# Designing a minibinder for the C-terminal domain of maleylpyruvate isomerase

A surface that mixes hydrocarbon with charge poses a chemical problem. Covering its nonpolar parts releases ordered water, but any polar group buried along the way needs a new partner. The GST C-terminal domain of maleylpyruvate isomerase from Ralstonia sp. presented such a site: a largely helical patch of proline, alanine, leucine and aromatic side chains, interspersed with arginines.

Target sequence: DADGRQRVRALAAIVGCDIHPINNRRILEYLRKTFGADEAAINAWCGTWISAGFDAYEALLAVDPKRGRYSFGDTPTLADCYLVPQVESARRFQVDLTPYPLIRAVDAACGELDAFRRAAPAAQPDSA

Starting minibinder, 64 residues: MSVRQKIREALKKAVEEDDLSVANEIMEELQKLDPELLIEAATIVSQYLQGFPVDIEEFLEKLR

Predicted complex (target, then binder):
Amino acid sequence: DADGRQRVRALAAIVGCDIHPINNRRILEYLRKTFGADEAAINAWCGTWISAGFDAYEALLAVDPKRGRYSFGDTPTLADCYLVPQVESARRFQVDLTPYPLIRAVDAACGELDAFRRAAPAAQPDSA
Amino acid sequence: MSVRQKIREALKKAVEEDDLSVANEIMEELQKLDPELLIEAATIVSQYLQGFPVDIEEFLEKLR
């Protein structure tokens, strides 16, 4: 299924190449240290690039006739492994997910799987 | 080298380079061999790289 492999790679690349590098820890620390970015500025930065990436991701999901329960078909792929933590980041940065019903549906379906549930981040900050 | 060890080595490289995409090619091959472990491991490393509070050393040790 070479067509499916290319689709999965394209979806994963949106998160892994277009969102994650520009929002990674090193970039955010640079913004804080060099430009004095406060929490609101960090949220705005992350939200800008998350929204741009999710616009593309949602559009790809919407036009794919082989779309299934997950990002590609009815079996989770690496695209879902990139997407699920990115959706959690979007929620933490207060990104409005209303424009992304397909992304939200895929994220919800992934959340039903034990592998993703075991990987889910802690529900609360470490208080101990 | 076992599937677990191959997954561990690929994810260690992604952590060292602060970039999960460096492991994409090998991860596609490993998905067919142990998809549940790959999903869990790749998702955890992705969370770590995005700044979530993940004990990455503990998880990588479990893959040994």
């Amino acid at each position: 299924d070479a067509d499916g492999r290319q689709r999965v790679r394209a979806l994963a690349a949106i998160v892994g190449c277009d969102i994650h590098p520009i929002n990674n820890r090193r970039i955010l620390e640079y913004l804080r240290k060099t430009f004095g970015a406060d929490e609101a500025a960090i949220n705005a930065w992350c939200g800008t690039w998350i929204s741009a990436g999710f616009d593309a991701y949602e559009a790809l999901l919407a036009v794919d006739p082989k779309r299934g329960r997950y990002s590609f078909g009815d079996t989770p792929t690496l695209a879902d492994c990139y997407l699920v933590p990115q959706v959690e980041s979007a929620r933490r940065f207060q990104v409005d997910l209303t424009p992304y019903p397909l992304i939200r549906a895929v994220d919800a379906a992934c959340g039903e799987l034990d592998a993703f549930r075991r990987a889910a981040p802690a529900a609360q900050p470490d208080s101990a | 080298m076992s599937v677990r060890q191959k997954i561990r080595e690929a994810l260690k490289k992604a952590v060292e380079e602060d970039d999960l995409s460096v492991a994409n090619e090998i991860m596609e091959e490993l998905q067919k061999l142990d998809p549940e472990l790959l999903i869990e491991a790749a998702t955890i490393v992705s969370q770590y790289l995005q700044g979530f509070p993940v004990d990455i050393e503990e998880f990588l040790e479990k893959l040994r």

Every structure and outcome below was predicted by computation, and none rests on a binding measurement.

The binder engaged the site mainly through its second and third helices. Helix 2 lay against target L78 and Y82 and reached R5 and R9. Helix 3 ran from target C81, A115 and F116 toward P85 and H20, and F52, in the binder's following loop, rested on target E88, S89, R92 and P121. Each design was made from the running best, initially the starting sequence, and compared with it.

## Design 1: E40D and L49Y

Together, E40D and L49Y were predicted to impair binding severely. In binder helix 3, E40 had lain against target A115 and R118 and formed a salt bridge with the arginine. Binder L49 had touched target H20 and hydrogen-bonded to it through the backbone.

Aspartate keeps the charge with less reach, while tyrosine adds bulk and a hydroxyl. The mutant could not be placed reliably on the target, so there were no new contacts to interpret, and neither mutation could be singled out. Both were discarded.

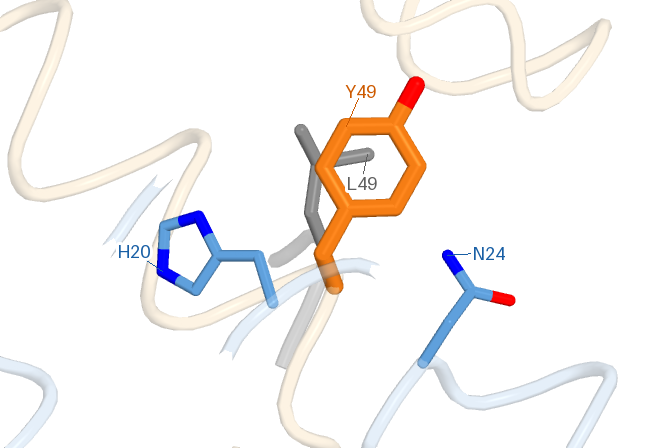
L49Y near target H20 and N24, with the old side chain in gray, the new one in orange and target residues in blue. Dashes in these pictures mark polar contacts in a single prediction; the discussion ignores those that don't recur across predictions.

## Design 2: E28N and I44K

The combination of E28N and I44K was predicted to be tolerated. Binder E28, in helix 2, had formed salt bridges with target R5 and R9, whereas the shorter, neutral asparagine only grazed R9 and L78. In helix 3, lysine preserved the contact of binder I44 with target A119 and added a hydrogen bond to its backbone.

Binder D18 also gained a hydrogen bond to target N24. Either the salt bridges mattered little or the gains offset their loss. The running best was unchanged.

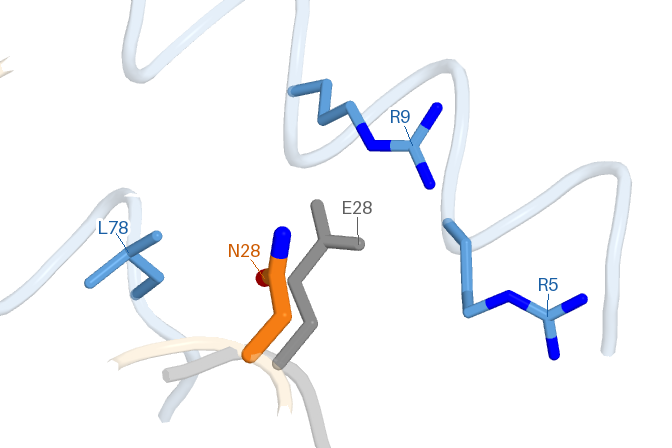
E28N with target R5, R9 and L78.

## Design 3: E28W

On its own, E28W was predicted to leave binding about the same. Tryptophan gave up the glutamate's salt bridges and settled against target R5 and V8. Binder E25 picked up a salt bridge to target R9, while binder Q31 lost its hydrogen bond to the backbone of target P76.

Packing and a neighboring acid apparently could stand in for the glutamate, as might be expected where flexible arginines remain accessible to water. The mutation was not kept.

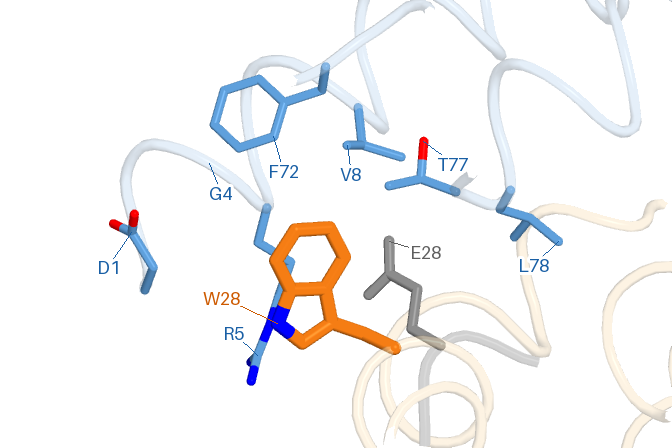
E28W among target residues including R5, V8 and L78.

## Design 4: I39A and Q47E

Little change in binding was predicted for I39A with Q47E, both in helix 3. Binder I39 had fitted among target P76, C81, A115 and F116, of which alanine reached only F116. Binder Q47 had touched target P85 and P121 and hydrogen-bonded to the backbone of A119. Glutamate, which lacks the amide's hydrogen-bond donor, retained just the P121 contact.

The contacts did not explain why so much could be lost at so little cost. Neither mutation was carried forward.

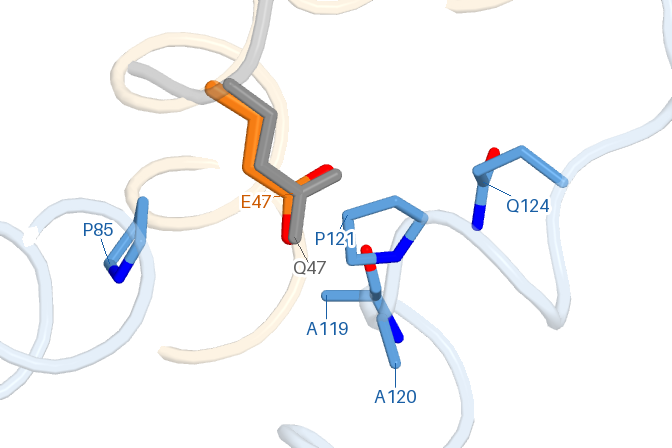
Q47E near target P85, A119 and P121.

## Design 5: L20I

L20I was predicted to be tolerated. Binder L20, in helix 2, leaned on the ring of target Y82, and isoleucine did likewise. These isomers offer the same amount of hydrocarbon with different branching, which seemed to matter little in this background. The running best kept leucine.

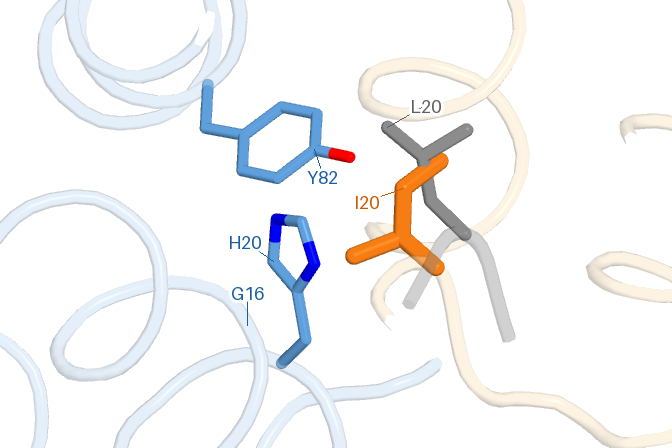
L20I beside target G16, H20 and Y82.

## Design 6: L49F

Another neutral prediction came from L49F. Leucine's packing and backbone hydrogen bond with target H20 disappeared, and phenylalanine merely brushed target N24. Binder Q50 gained a hydrogen bond to target H20, perhaps compensating, although binder Q31, E40 and T43 each lost some contact.

An aromatic ring was thus acceptable here, suggesting that the outcome of design 1 involved tyrosine's hydroxyl, E40D or the combination. L49F was not adopted.

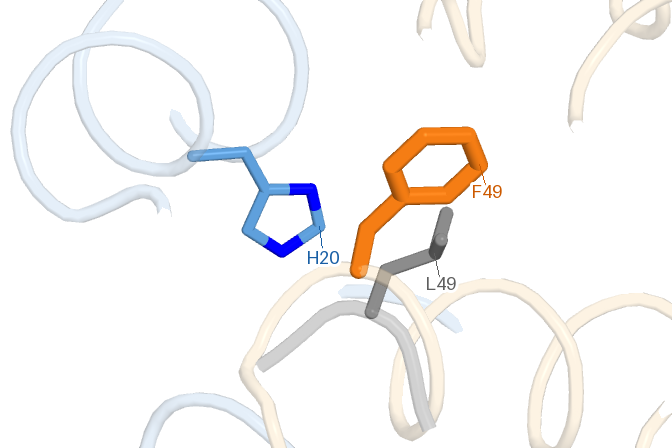
L49F next to target H20.

## Design 7: Q47L and Q50L

The pair Q47L and Q50L was predicted to improve binding greatly. Both glutamines had touched target P85 from helix 3, with binder Q47 hydrogen-bonding to the backbone of target A119 and binder Q50 to target S89. The leucines gave up those bonds but extended the packing. L47 lay against target P85, E88 and P121, and L50 against target H20, P85 and Q86.

Elsewhere, binder D18 gained a backbone hydrogen bond to target N24 and a salt bridge to R25, and binder E40 reached target A119.

A proline ring presents hydrocarbon and has no NH to donate. Leucines could plausibly cover this surface without the cost of stripping water from amides, and they also favor helices. Neither mutation was tested alone, so the credit belonged to the pair, which became part of the running best.

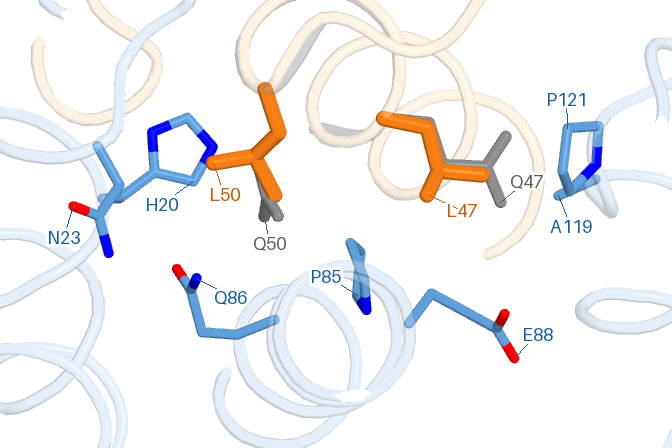
Q47L and Q50L around target H20, P85, Q86, E88 and P121.

## Design 8: L20I

In the new background, L20I was predicted to be damaging. Isoleucine kept leucine's contact with target Y82 and also touched target H20. However, binder S46 lost a hydrogen bond to that histidine, and binder E40 no longer touched target A119. Relief of the like-charge approach between binder K32 and target R5 apparently did not compensate.

Binder L50 now also lay against target H20, so this region may have become less forgiving of a change in shape than in design 5. Leucine stayed.

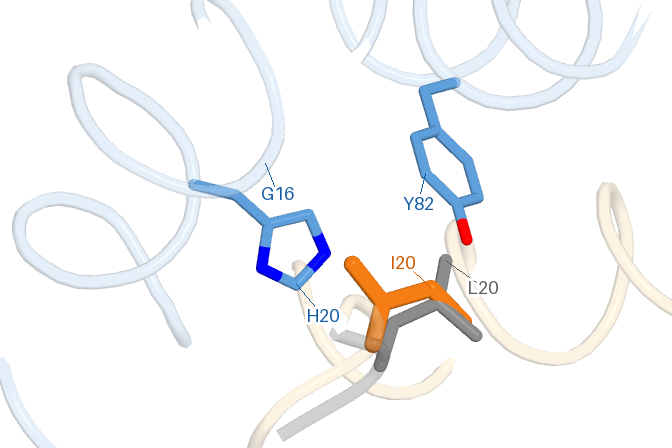
L20I with target G16, H20 and Y82.

## Design 9: Q31M

Q31M was predicted to be highly advantageous. Binder Q31, in helix 2, had hydrogen-bonded to the backbone of target P76 and rested on T77. Methionine kept only the T77 contact, while binder E40 and T43 lost their contacts with target A119 and P85, respectively.

These losses did not account for the gain. One possibility was that a flexible, nonpolar side chain was easier to bury against this target loop than an amide, whose hydrogen bond largely replaces one to water. M31 joined L47 and L50 in the running best.

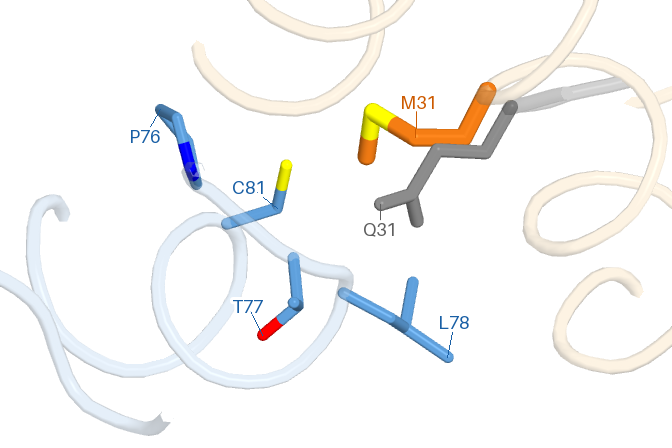
Q31M beside target P76, T77, L78 and C81.

## Design 10: E40P

Binding was predicted to be impaired by E40P. Proline still touched target A115 and R118 but could not form the glutamate's salt bridge. Binder E36 gained a backbone hydrogen bond to target R118, yet binder I39, T43 and L47 lost contact with target C81, F116 and E88, respectively.

Losses along successive turns suggested that proline had disturbed helix 3, so the missing charge may have been only part of the cost. The mutation was dropped.

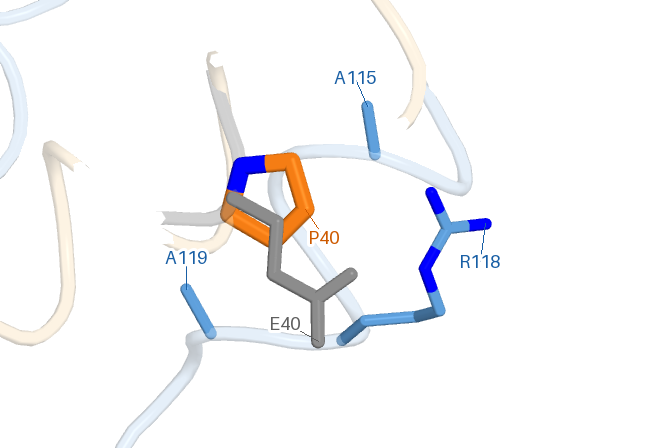
E40P facing target A115, R118 and A119.

## Design 11: N24S and I44S

Introducing N24S and I44S together was predicted to be damaging. Binder N24, in helix 2, had nestled against target L78 and Y82 and hydrogen-bonded to the tyrosine. Serine retained the bond without the packing. In helix 3, serine scarcely reached target A119, which binder I44 had covered.

Binder E28 also lost contact with target L78, although binder L20 gained a backbone hydrogen bond to target Y82 and binder T43 regained target P85. Smaller side chains probably left the surface less well covered, but their separate effects were unresolved. Neither was retained.

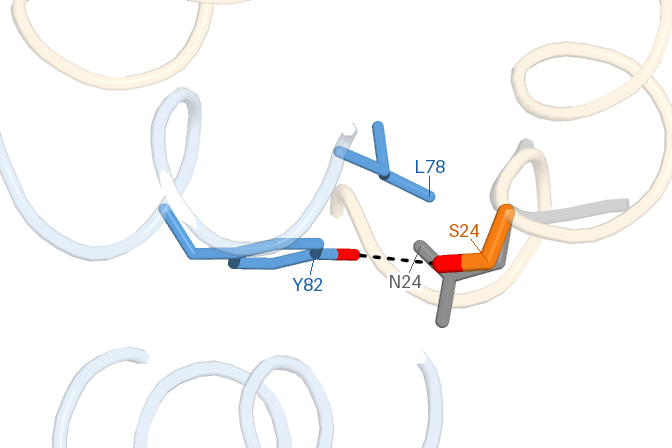
N24S against target L78 and Y82.

## Design 12: L20I

With M31 present, L20I was again predicted to impair binding. Isoleucine added contact with target H20 and a backbone hydrogen bond to Y82, and binder T43 touched target P85. Meanwhile, binder S21 lost its own backbone bond to target Y82, and binder E28 slipped away from target L78.

Isoleucine branches close to the backbone and may have shifted helix 2, a change seemingly acceptable only in the starting interface. The running best kept L20.

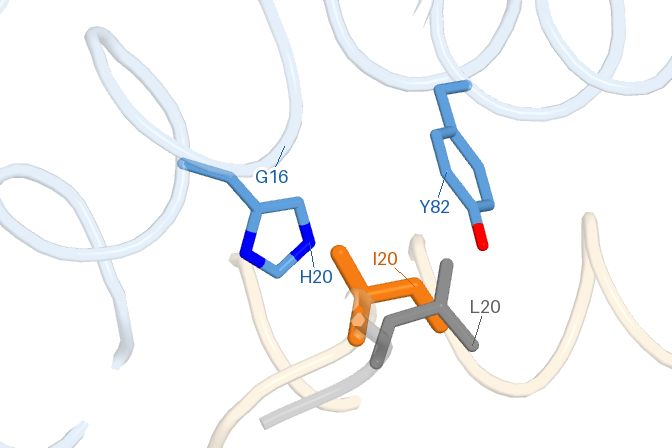
L20I near target G16, H20 and Y82.

## Design 13: G51A

The small mutation G51A was predicted to be damaging. Binder G51, in the loop after helix 3, made a backbone hydrogen bond to target R92. Alanine preserved it and added contact with target R25, and binder T43 regained target P85, but binder Y48 lost its hydrogen bond to R25.

The methyl group may have nudged the arginine aside, or the turn may have needed backbone angles best suited to glycine. G51 remained.

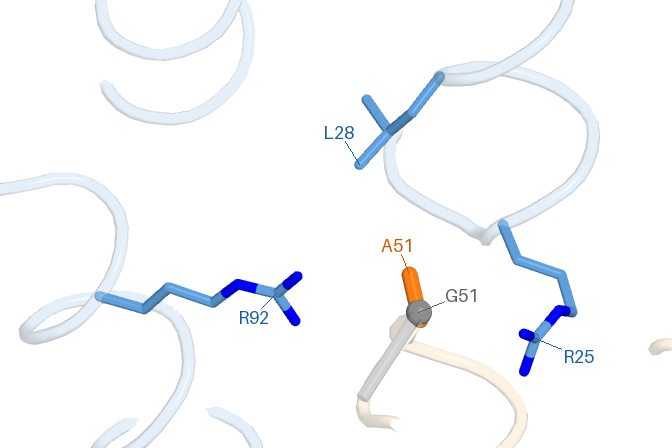
G51A with target R25, L28 and R92.

## Design 14: M27F

For M27F, the prediction was impaired binding. Binder M27, in helix 2, lay on target L78, and phenylalanine touched both L78 and C81. Binder I44 reached target Q124, while binder E28 lost contact with target L78.

A rigid ring may have fitted this space less comfortably than flexible methionine, despite touching more of the target. The mutation was set aside.

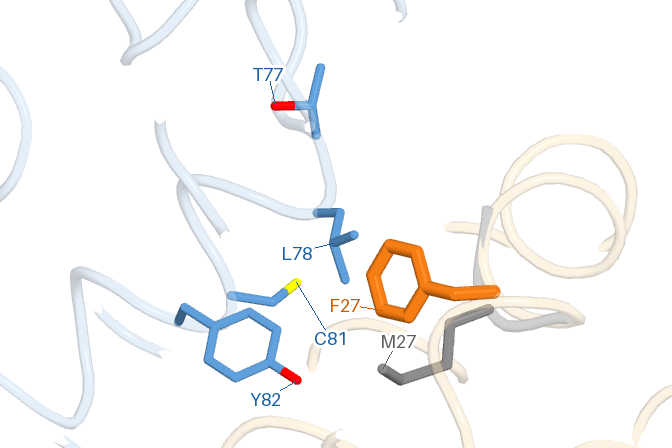
M27F among target T77, L78, C81 and Y82.

## Design 15: K62E

The charge reversal K62E was predicted to be tolerated. Neither lysine nor glutamate at this position in binder helix 4 made lasting contact with the target, which probably explained the indifference. The running best did not change.

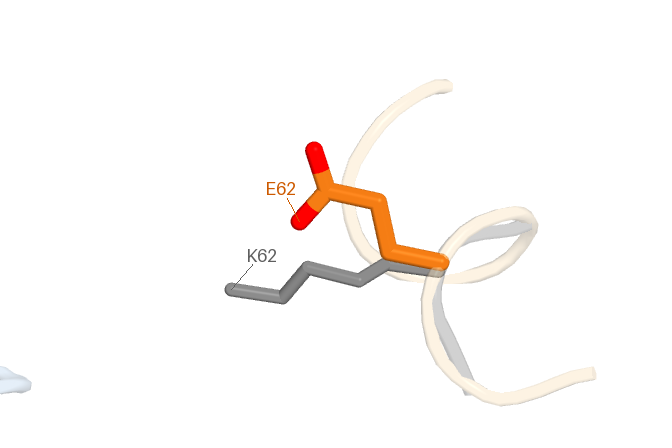
K62E, with no target residue close enough to be drawn.

## Design 16: P53H

P53H was predicted to have no appreciable effect on binding. Binder P53, in the loop after helix 3, only skimmed target R92, whereas histidine rested against target Q124. This peripheral contact apparently added little, and proline was retained.

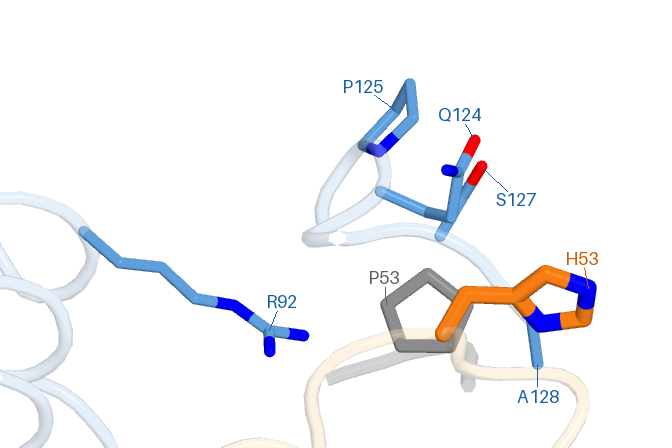
P53H near target R92, Q124 and P125.

## The final binder and the target's preferences

The best overall was design 9, carrying Q31M, Q47L and Q50L. It had a confidently modelled interface and was predicted to bind far better than the starting binder.

Final sequence: MSVRQKIREALKKAVEEDDLSVANEIMEELMKLDPELLIEAATIVSLYLLGFPVDIEEFLEKLR

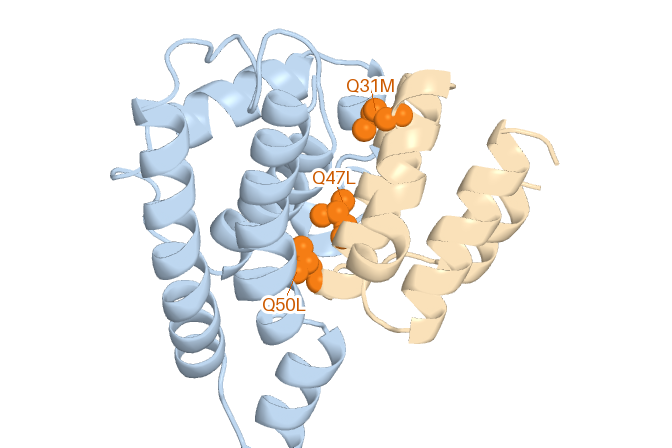
The final complex, with the target in pale blue, the binder in pale orange and side chains that differ from the start as orange spheres.

The predictions favored nonpolar side chains in place of amides at particular sites: leucines together at binder positions 47 and 50, around target P85, and methionine at binder position 31, against target T77. They also favored keeping binder L20 on target Y82, flexible M27 on target L78, E40 beside target R118 and glycine at binder position 51. Binder N24 and I44 were preferred to a pair of serines. Binder D18 and F52 engaged the target's arginines, although their importance was never tested.

Binder positions 28, 49, 53 and 62 each accepted at least one mutation without predicted benefit. The changes to avoid were proline within helix 3, added bulk at binder positions 27 and 51, isoleucine at binder position 20 once the leucine pair was present, and E40D combined with L49Y. Overall, the predictions favored well-fitting hydrocarbon against this target, even at the expense of some hydrogen bonds, while extra contact alone did not ensure a gain.